# Mutating a minibinder against a Rieske protein

A phenylalanine lies on a strand of the target, offering an aromatic ring to a binder in a site otherwise rich in arginines. The target is a Rieske (2Fe-2S) protein from Sphaerotilaceae, and its partner here was a 93-residue minibinder. Every structure and binding outcome below is a computer prediction, and none was measured in an experiment.

Target sequence: MNTATVRTPEWHPVAPSHHLRAGDNIVAGFAKGEELALWRSKDGGVQAWENRCPHRGLRLTMGRVLNGNLSCAYHGWEYAPDGRCAAIPANPSLPLPKNVRVRAFAVEERSGMVWVSTDAVEASGSTPRPTGSEAYFCRSLGVRLDASVLKDRLAQVGFERQGLWAWSGALAGQQVALLINEAGHELTLVHAWLNERLDVRQLRAVQAALRLLRRDLEAGGQNRRQA

Starting binder: MEKSNDKYVAKAEFRQDGDDYYFEVKVYDKDDPDGEPLASVKLDVDEDGEISALYVKKSDDGIYLAKVPFIDGPYDDPEEAESDILNFILKNI

In the starting model, the binder's strands laid Y55, Y64 and V68 against the area around target F30 and E35, while acidic binder loops faced target R139, R144, R211 and R214. A script made each mutant from the best design so far, called the incumbent.

## 1. E50R

Binder E50, in a loop, formed salt bridges with target R139, R211 and R214 and also rested against R211. With arginine in its place, the design was predicted to bind far more weakly, and no reliable bound arrangement emerged. The likely cause was repulsion, since the mutation put a positive charge among arginines.

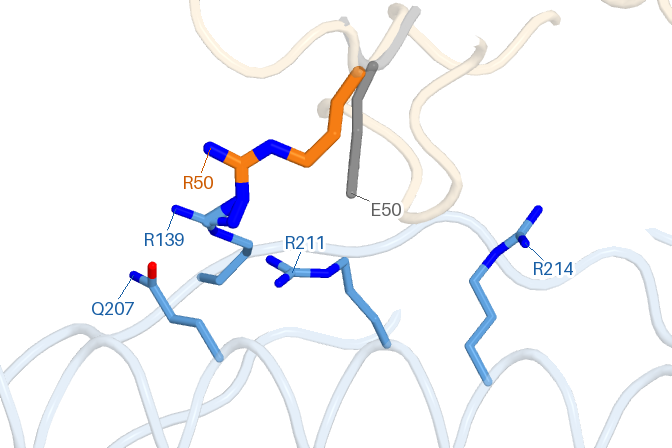
E50R is shown with the old side chain in gray, the new one in orange, and target R139, Q207, R211 and R214 in blue. The close-ups each come from a single predicted structure, whose polar contacts are dashed; the description keeps to bonds found in a majority of the models.

## 2. Y55E

On the binder's fifth strand, Y55 lay against target F30, E35 and L187 and hydrogen-bonded to E35. The glutamate mutant was predicted to bind much more weakly and could not be placed with confidence. It probably suffered both from losing the ring and from bringing a negative charge near target E35.

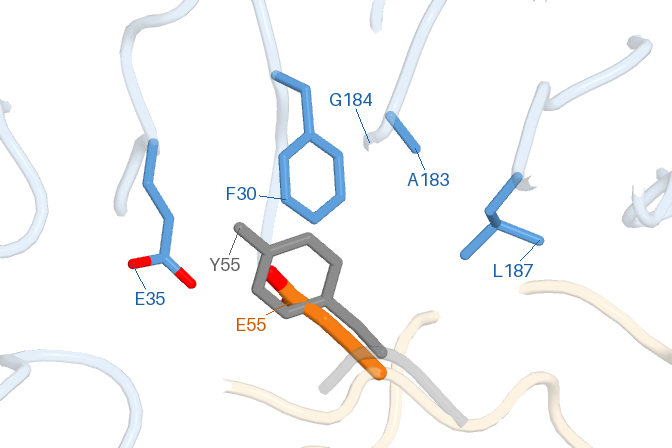
Y55E is shown with target F30, E35 and L187.

## 3. Y55L

Leucine offered an uncharged, hydrophobic substitute for the same tyrosine beside target F30 and L187. Predicted binding again fell far below the incumbent's, leaving no trustworthy contacts to inspect. Hydrophobicity alone was apparently insufficient, perhaps because leucine has neither a flat ring nor a hydroxyl for target E35.

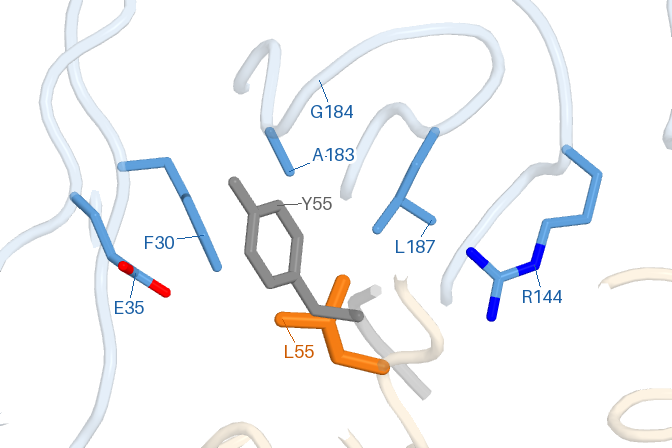
Y55L is shown with target F30, E35, R144 and L187.

## 4. Y55Q/K67R/F88L

This mutant changed binder Y55 along with K67, which grazed target A28, and the helix residue F88, which leaned on target R144. It was predicted to bind far more weakly, and its position on the target was uncertain. Losing Y55 could have been enough, though the three effects cannot be separated.

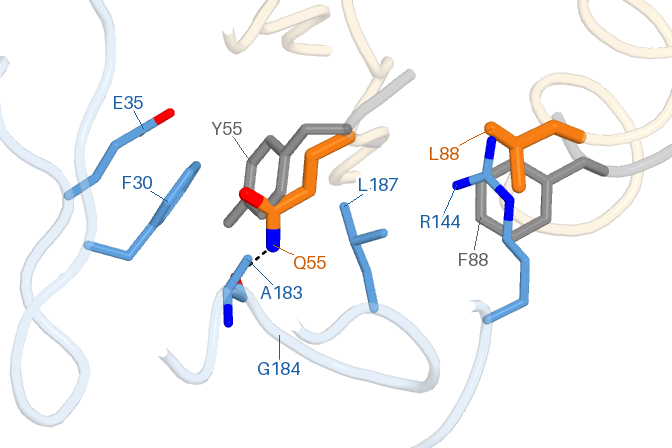
Y55Q and F88L are shown with target F30, E35, R144 and L187.

## 5. L54F/I71T/D72L

Binder L54 only brushed target R144 and L187. In a binder loop, I71 sat against target L141 and G142 and made a backbone hydrogen bond to R214, while D72 paired with target R144. Together, the mutations were predicted to weaken binding greatly, and they gave no dependable complex. Reduced loop packing, a lost salt bridge or crowding at position 54 could each have contributed.

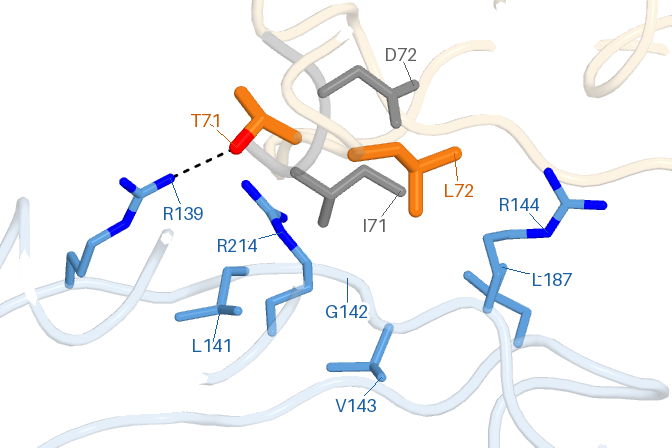
I71T and D72L are shown with target L141, G142, R144 and R214.

## 6. Y55N

Asparagine replaced binder Y55, the hydrogen-bond partner of target E35. The mutant was predicted to bind much more weakly, with no convincing placement. Asparagine can donate a hydrogen bond, but it is probably too short to reproduce tyrosine's or to cover target F30.

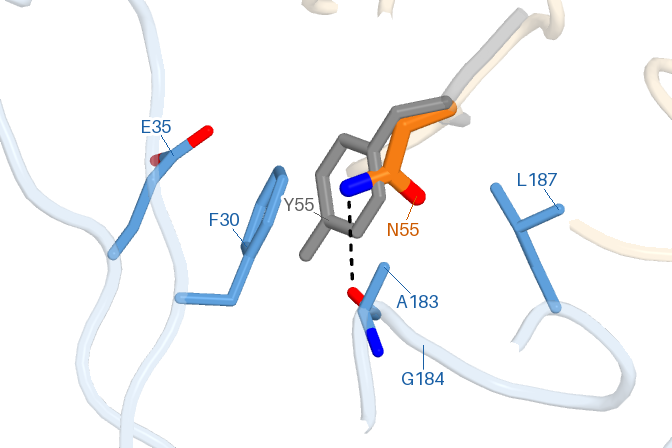
Y55N is shown with target F30, E35 and L187.

## 7. K67E

This mutation reversed the charge of binder K67, on the sixth strand and in faint contact with target A28. Predicted binding was essentially unchanged, so the starting design remained the incumbent. Glutamate made the same glancing contact, suggesting that charge mattered little here.

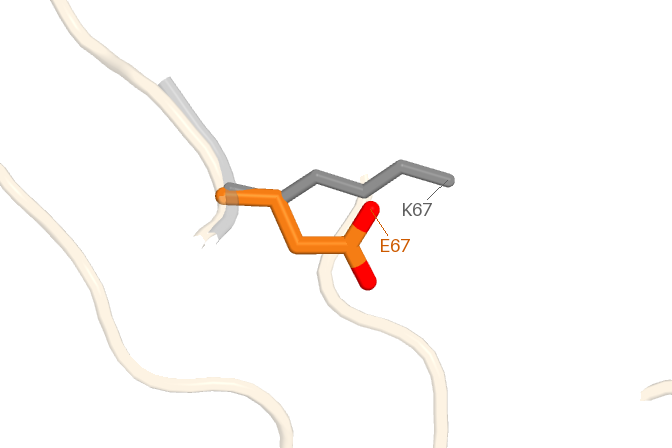
K67E is shown, with no target residue near enough to draw.

## 8. S59D/K67E/N92M

K67E returned alongside mutations at binder S59, a loop residue with no consistent target contact, and N92, a helix residue that skimmed target H185. The combination was predicted to bind more tightly and became the incumbent, carrying all three mutations forward.

Binder D59 formed salt bridges with target R52 and R59, and nearby binder D61 gained one with R52. Binder M92 settled against target H185, while E67 still only grazed target A28. Because K67E alone had been neutral, the gain plausibly came from the new charge pairs, the methionine packing or both.

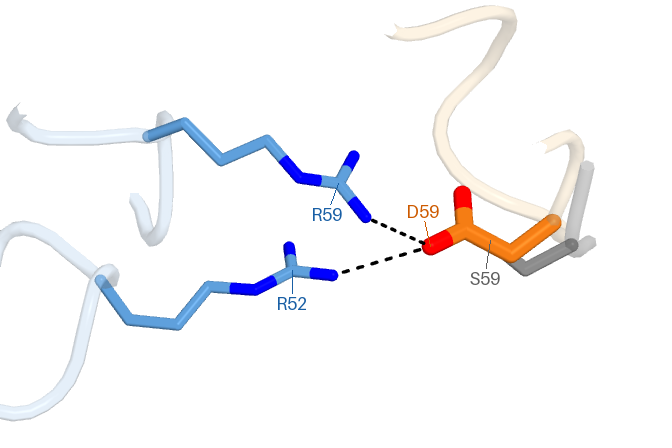
S59D is shown with target R52 and R59.

## 9. Y55M

In the new incumbent, flexible methionine took over from binder Y55 next to target F30, E35 and L187. The prediction was for far weaker binding, without a credible bound structure. As with leucine, a nonpolar chain seemed unable to stand in for a ring bearing a hydroxyl.

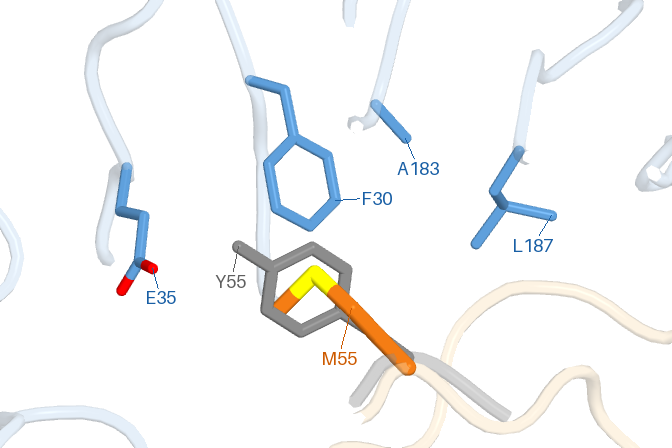
Y55M is shown with target F30, E35, A183 and L187.

## 10. P74V

Binder P74 sat in a loop, just within reach of target R211. The valine mutant was predicted to bind about as tightly as the incumbent and was not kept. Its contact with R211 was equally marginal, so the loop apparently did not depend on proline's rigidity.

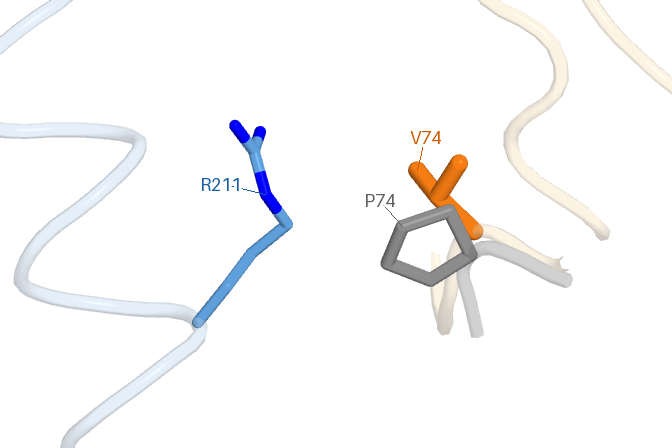
P74V is shown with target R211.

## 11. D59F

Phenylalanine replaced binder D59, the aspartate bridging target R52 and R59. This mutant was predicted to bind more weakly. The ring lay against target R59 and binder Y55 gained contact with target A183, but the aspartate's salt bridges vanished, as did the one between binder D61 and target R52. The added packing apparently did not repay the lost charge pairing.

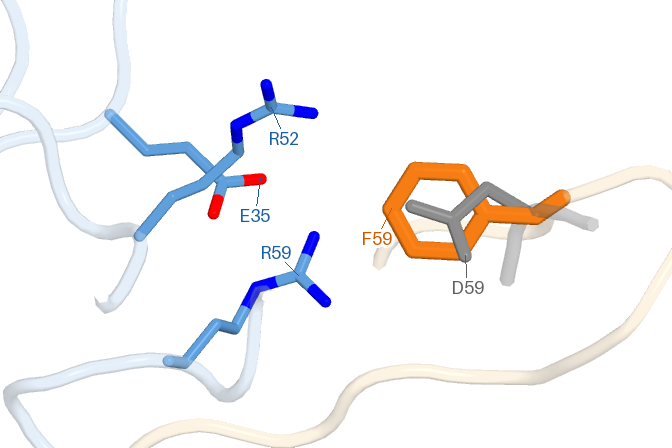
D59F is shown with target E35, R52 and R59.

## 12. Y64F

On the sixth strand, binder Y64 rested against target E35 and R59 and hydrogen-bonded to N51 and T61. Removing just its hydroxyl gave a design predicted to bind more weakly. Phenylalanine preserved the packing but lost the hydrogen bonds, which suggests that they made a contribution of their own.

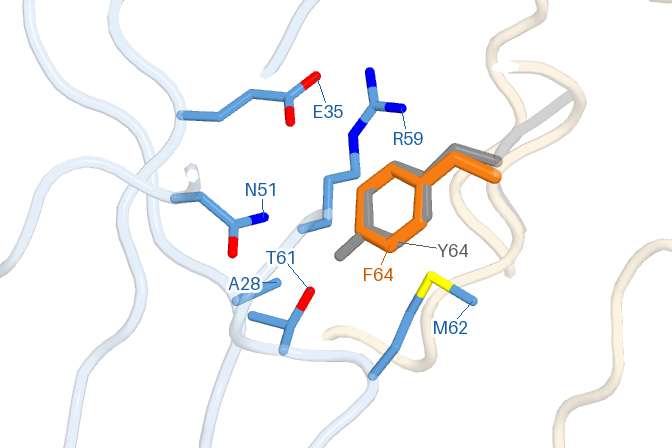
Y64F is shown with target E35, N51, R59 and T61.

## 13. L54V

Binder L54, next to Y55 in the fifth strand, made only light contact with target L187. With valine there, the mutant was predicted to bind more tightly, and it took over as the incumbent.

Valine itself scarcely reached L187, so its own contacts do not explain the gain. Elsewhere, binder E50 formed a salt bridge with target R214, and binder Y55 and P69 picked up packing with target A183 and S140, respectively. Valine suits strands and may have subtly altered how the binder sat.

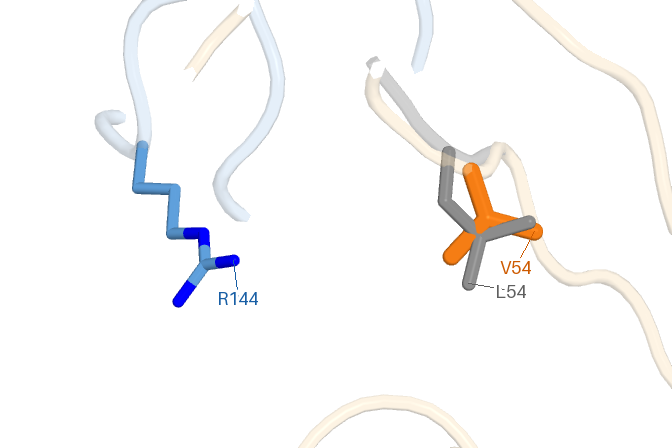
L54V is shown with target R144.

## 14. D59I

Binder D59, paired with target R59 in this incumbent, became isoleucine. Binding was predicted to be far weaker. Isoleucine pressed against R59, and distant contacts shifted: binder P69 traded target S140 and L189 for V27, binder F70 met target P16 and H19, and binder E50 lost its bridge to target R214. As with phenylalanine, hydrophobic contact seemed a poor substitute for a negative charge.

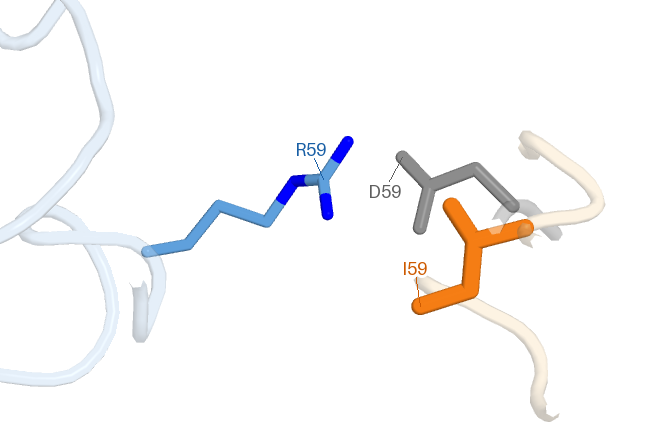
D59I is shown with target R59.

## 15. F70A

The loop residue F70 of the binder shared a backbone-to-backbone hydrogen bond with target G142. Trimmed to alanine, it gave a mutant predicted to bind more tightly, which became the incumbent.

A70 tucked against target S140 and L141. Binder P69 exchanged target S140 for H19 and V27, binder I71 shifted its packing from target G142 to R139, and binder E50 lost its bridge to target R214. A small side chain may have let the loop fit the target's strand more closely.

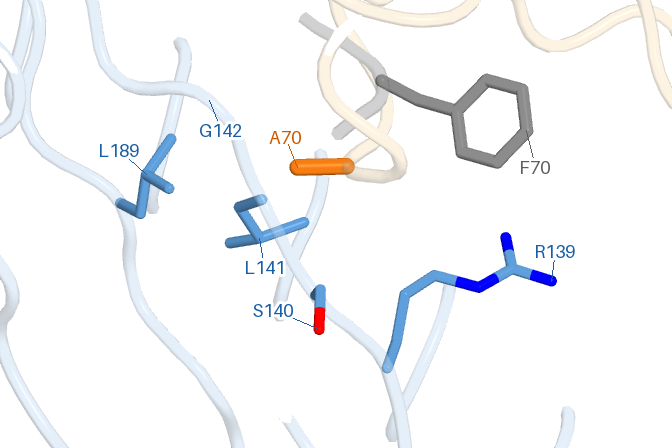
F70A is shown with target R139, S140, L141, G142 and L189.

## 16. V54A

Binder V54, in slight contact with target L187, was shortened to alanine. Predicted binding stayed about level, and the incumbent kept its valine. Alanine also brushed L187, while binder E50 lost its packing against target R211. Since alanine favors strands less than valine does, the earlier gain may have owed more to shedding leucine's bulk than to strand preference.

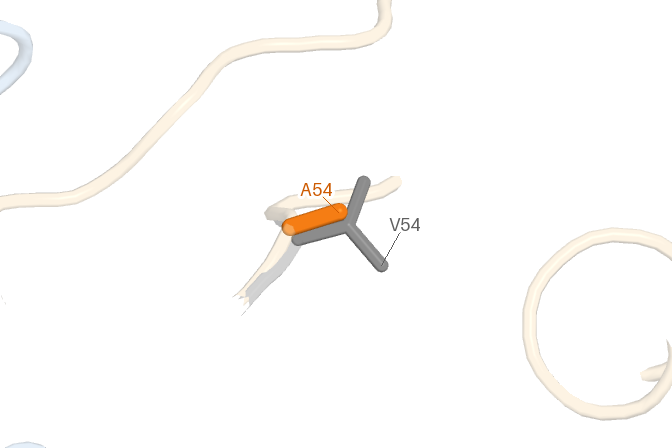
V54A is shown, with no target residue close enough to include.

## 17. D61S

Serine replaced binder D61, a loop residue that formed a salt bridge with target R52. The mutant was predicted to bind about equally well and was not carried forward. S61 hydrogen-bonded to target R59, while binder D59 lost its own bridge to R52. The new bond may have compensated, or pairing with R52 may have mattered little.

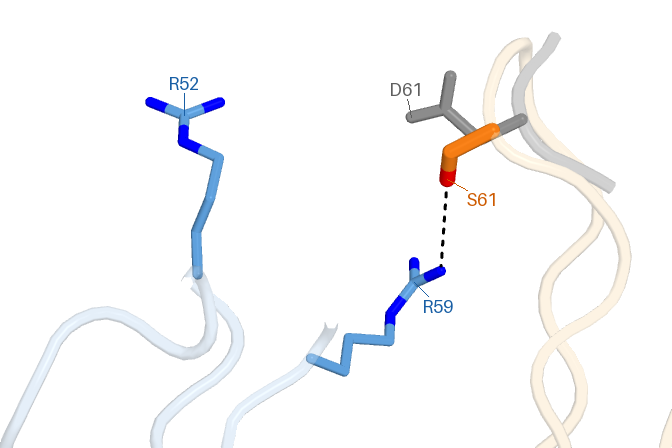
D61S is shown with target R52 and R59.

## The final design and what the target wants

The best design was mutant 15, which carried L54V/S59D/K67E/F70A/N92M. It was predicted to bind far more tightly than the starting binder, and its interface was modelled with confidence.

Final binder: MEKSNDKYVAKAEFRQDGDDYYFEVKVYDKDDPDGEPLASVKLDVDEDGEISAVYVKKDDDGIYLAEVPAIDGPYDDPEEAESDILNFILKMI

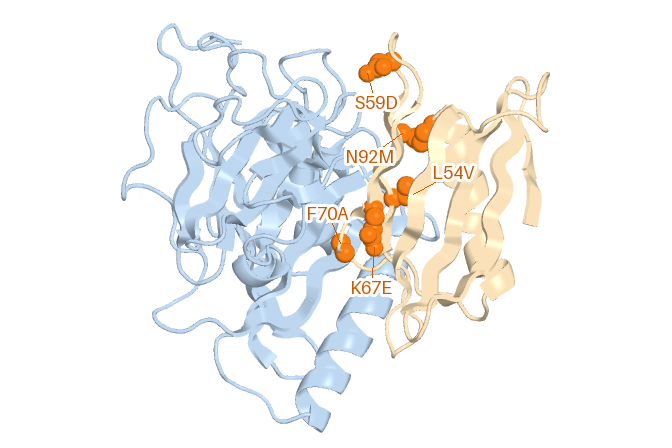
The final complex is shown with the target in pale blue, the binder in pale orange and the side chains that differ from the start as orange spheres.

The predictions favor tyrosines at binder positions 55 and 64. Y55 covered target F30, A183 and L187 while hydrogen-bonding to E35, and every replacement tried was heavily penalized, though none was aromatic. Y64 did better with its hydroxyl, which reached target N51 and T61.

Around these, the predictions favor acidic loops facing the target's arginines, especially binder E50 near target R211 and binder D59 near target R52 and R59. They also favor smaller side chains in two places: valine or alanine over leucine at 54, and alanine over phenylalanine at 70. In the final model, neighboring binder I71 made backbone hydrogen bonds with target S140 and G142. Binder M92 may help against target H185, but it was never tested alone, and positions 61, 67 and 74 tolerated their single mutations.

The changes to avoid, by these predictions, are a positive charge at binder position 50, a hydrophobic residue at 59, the loss of the hydroxyl at 64 and a non-aromatic side chain at 55.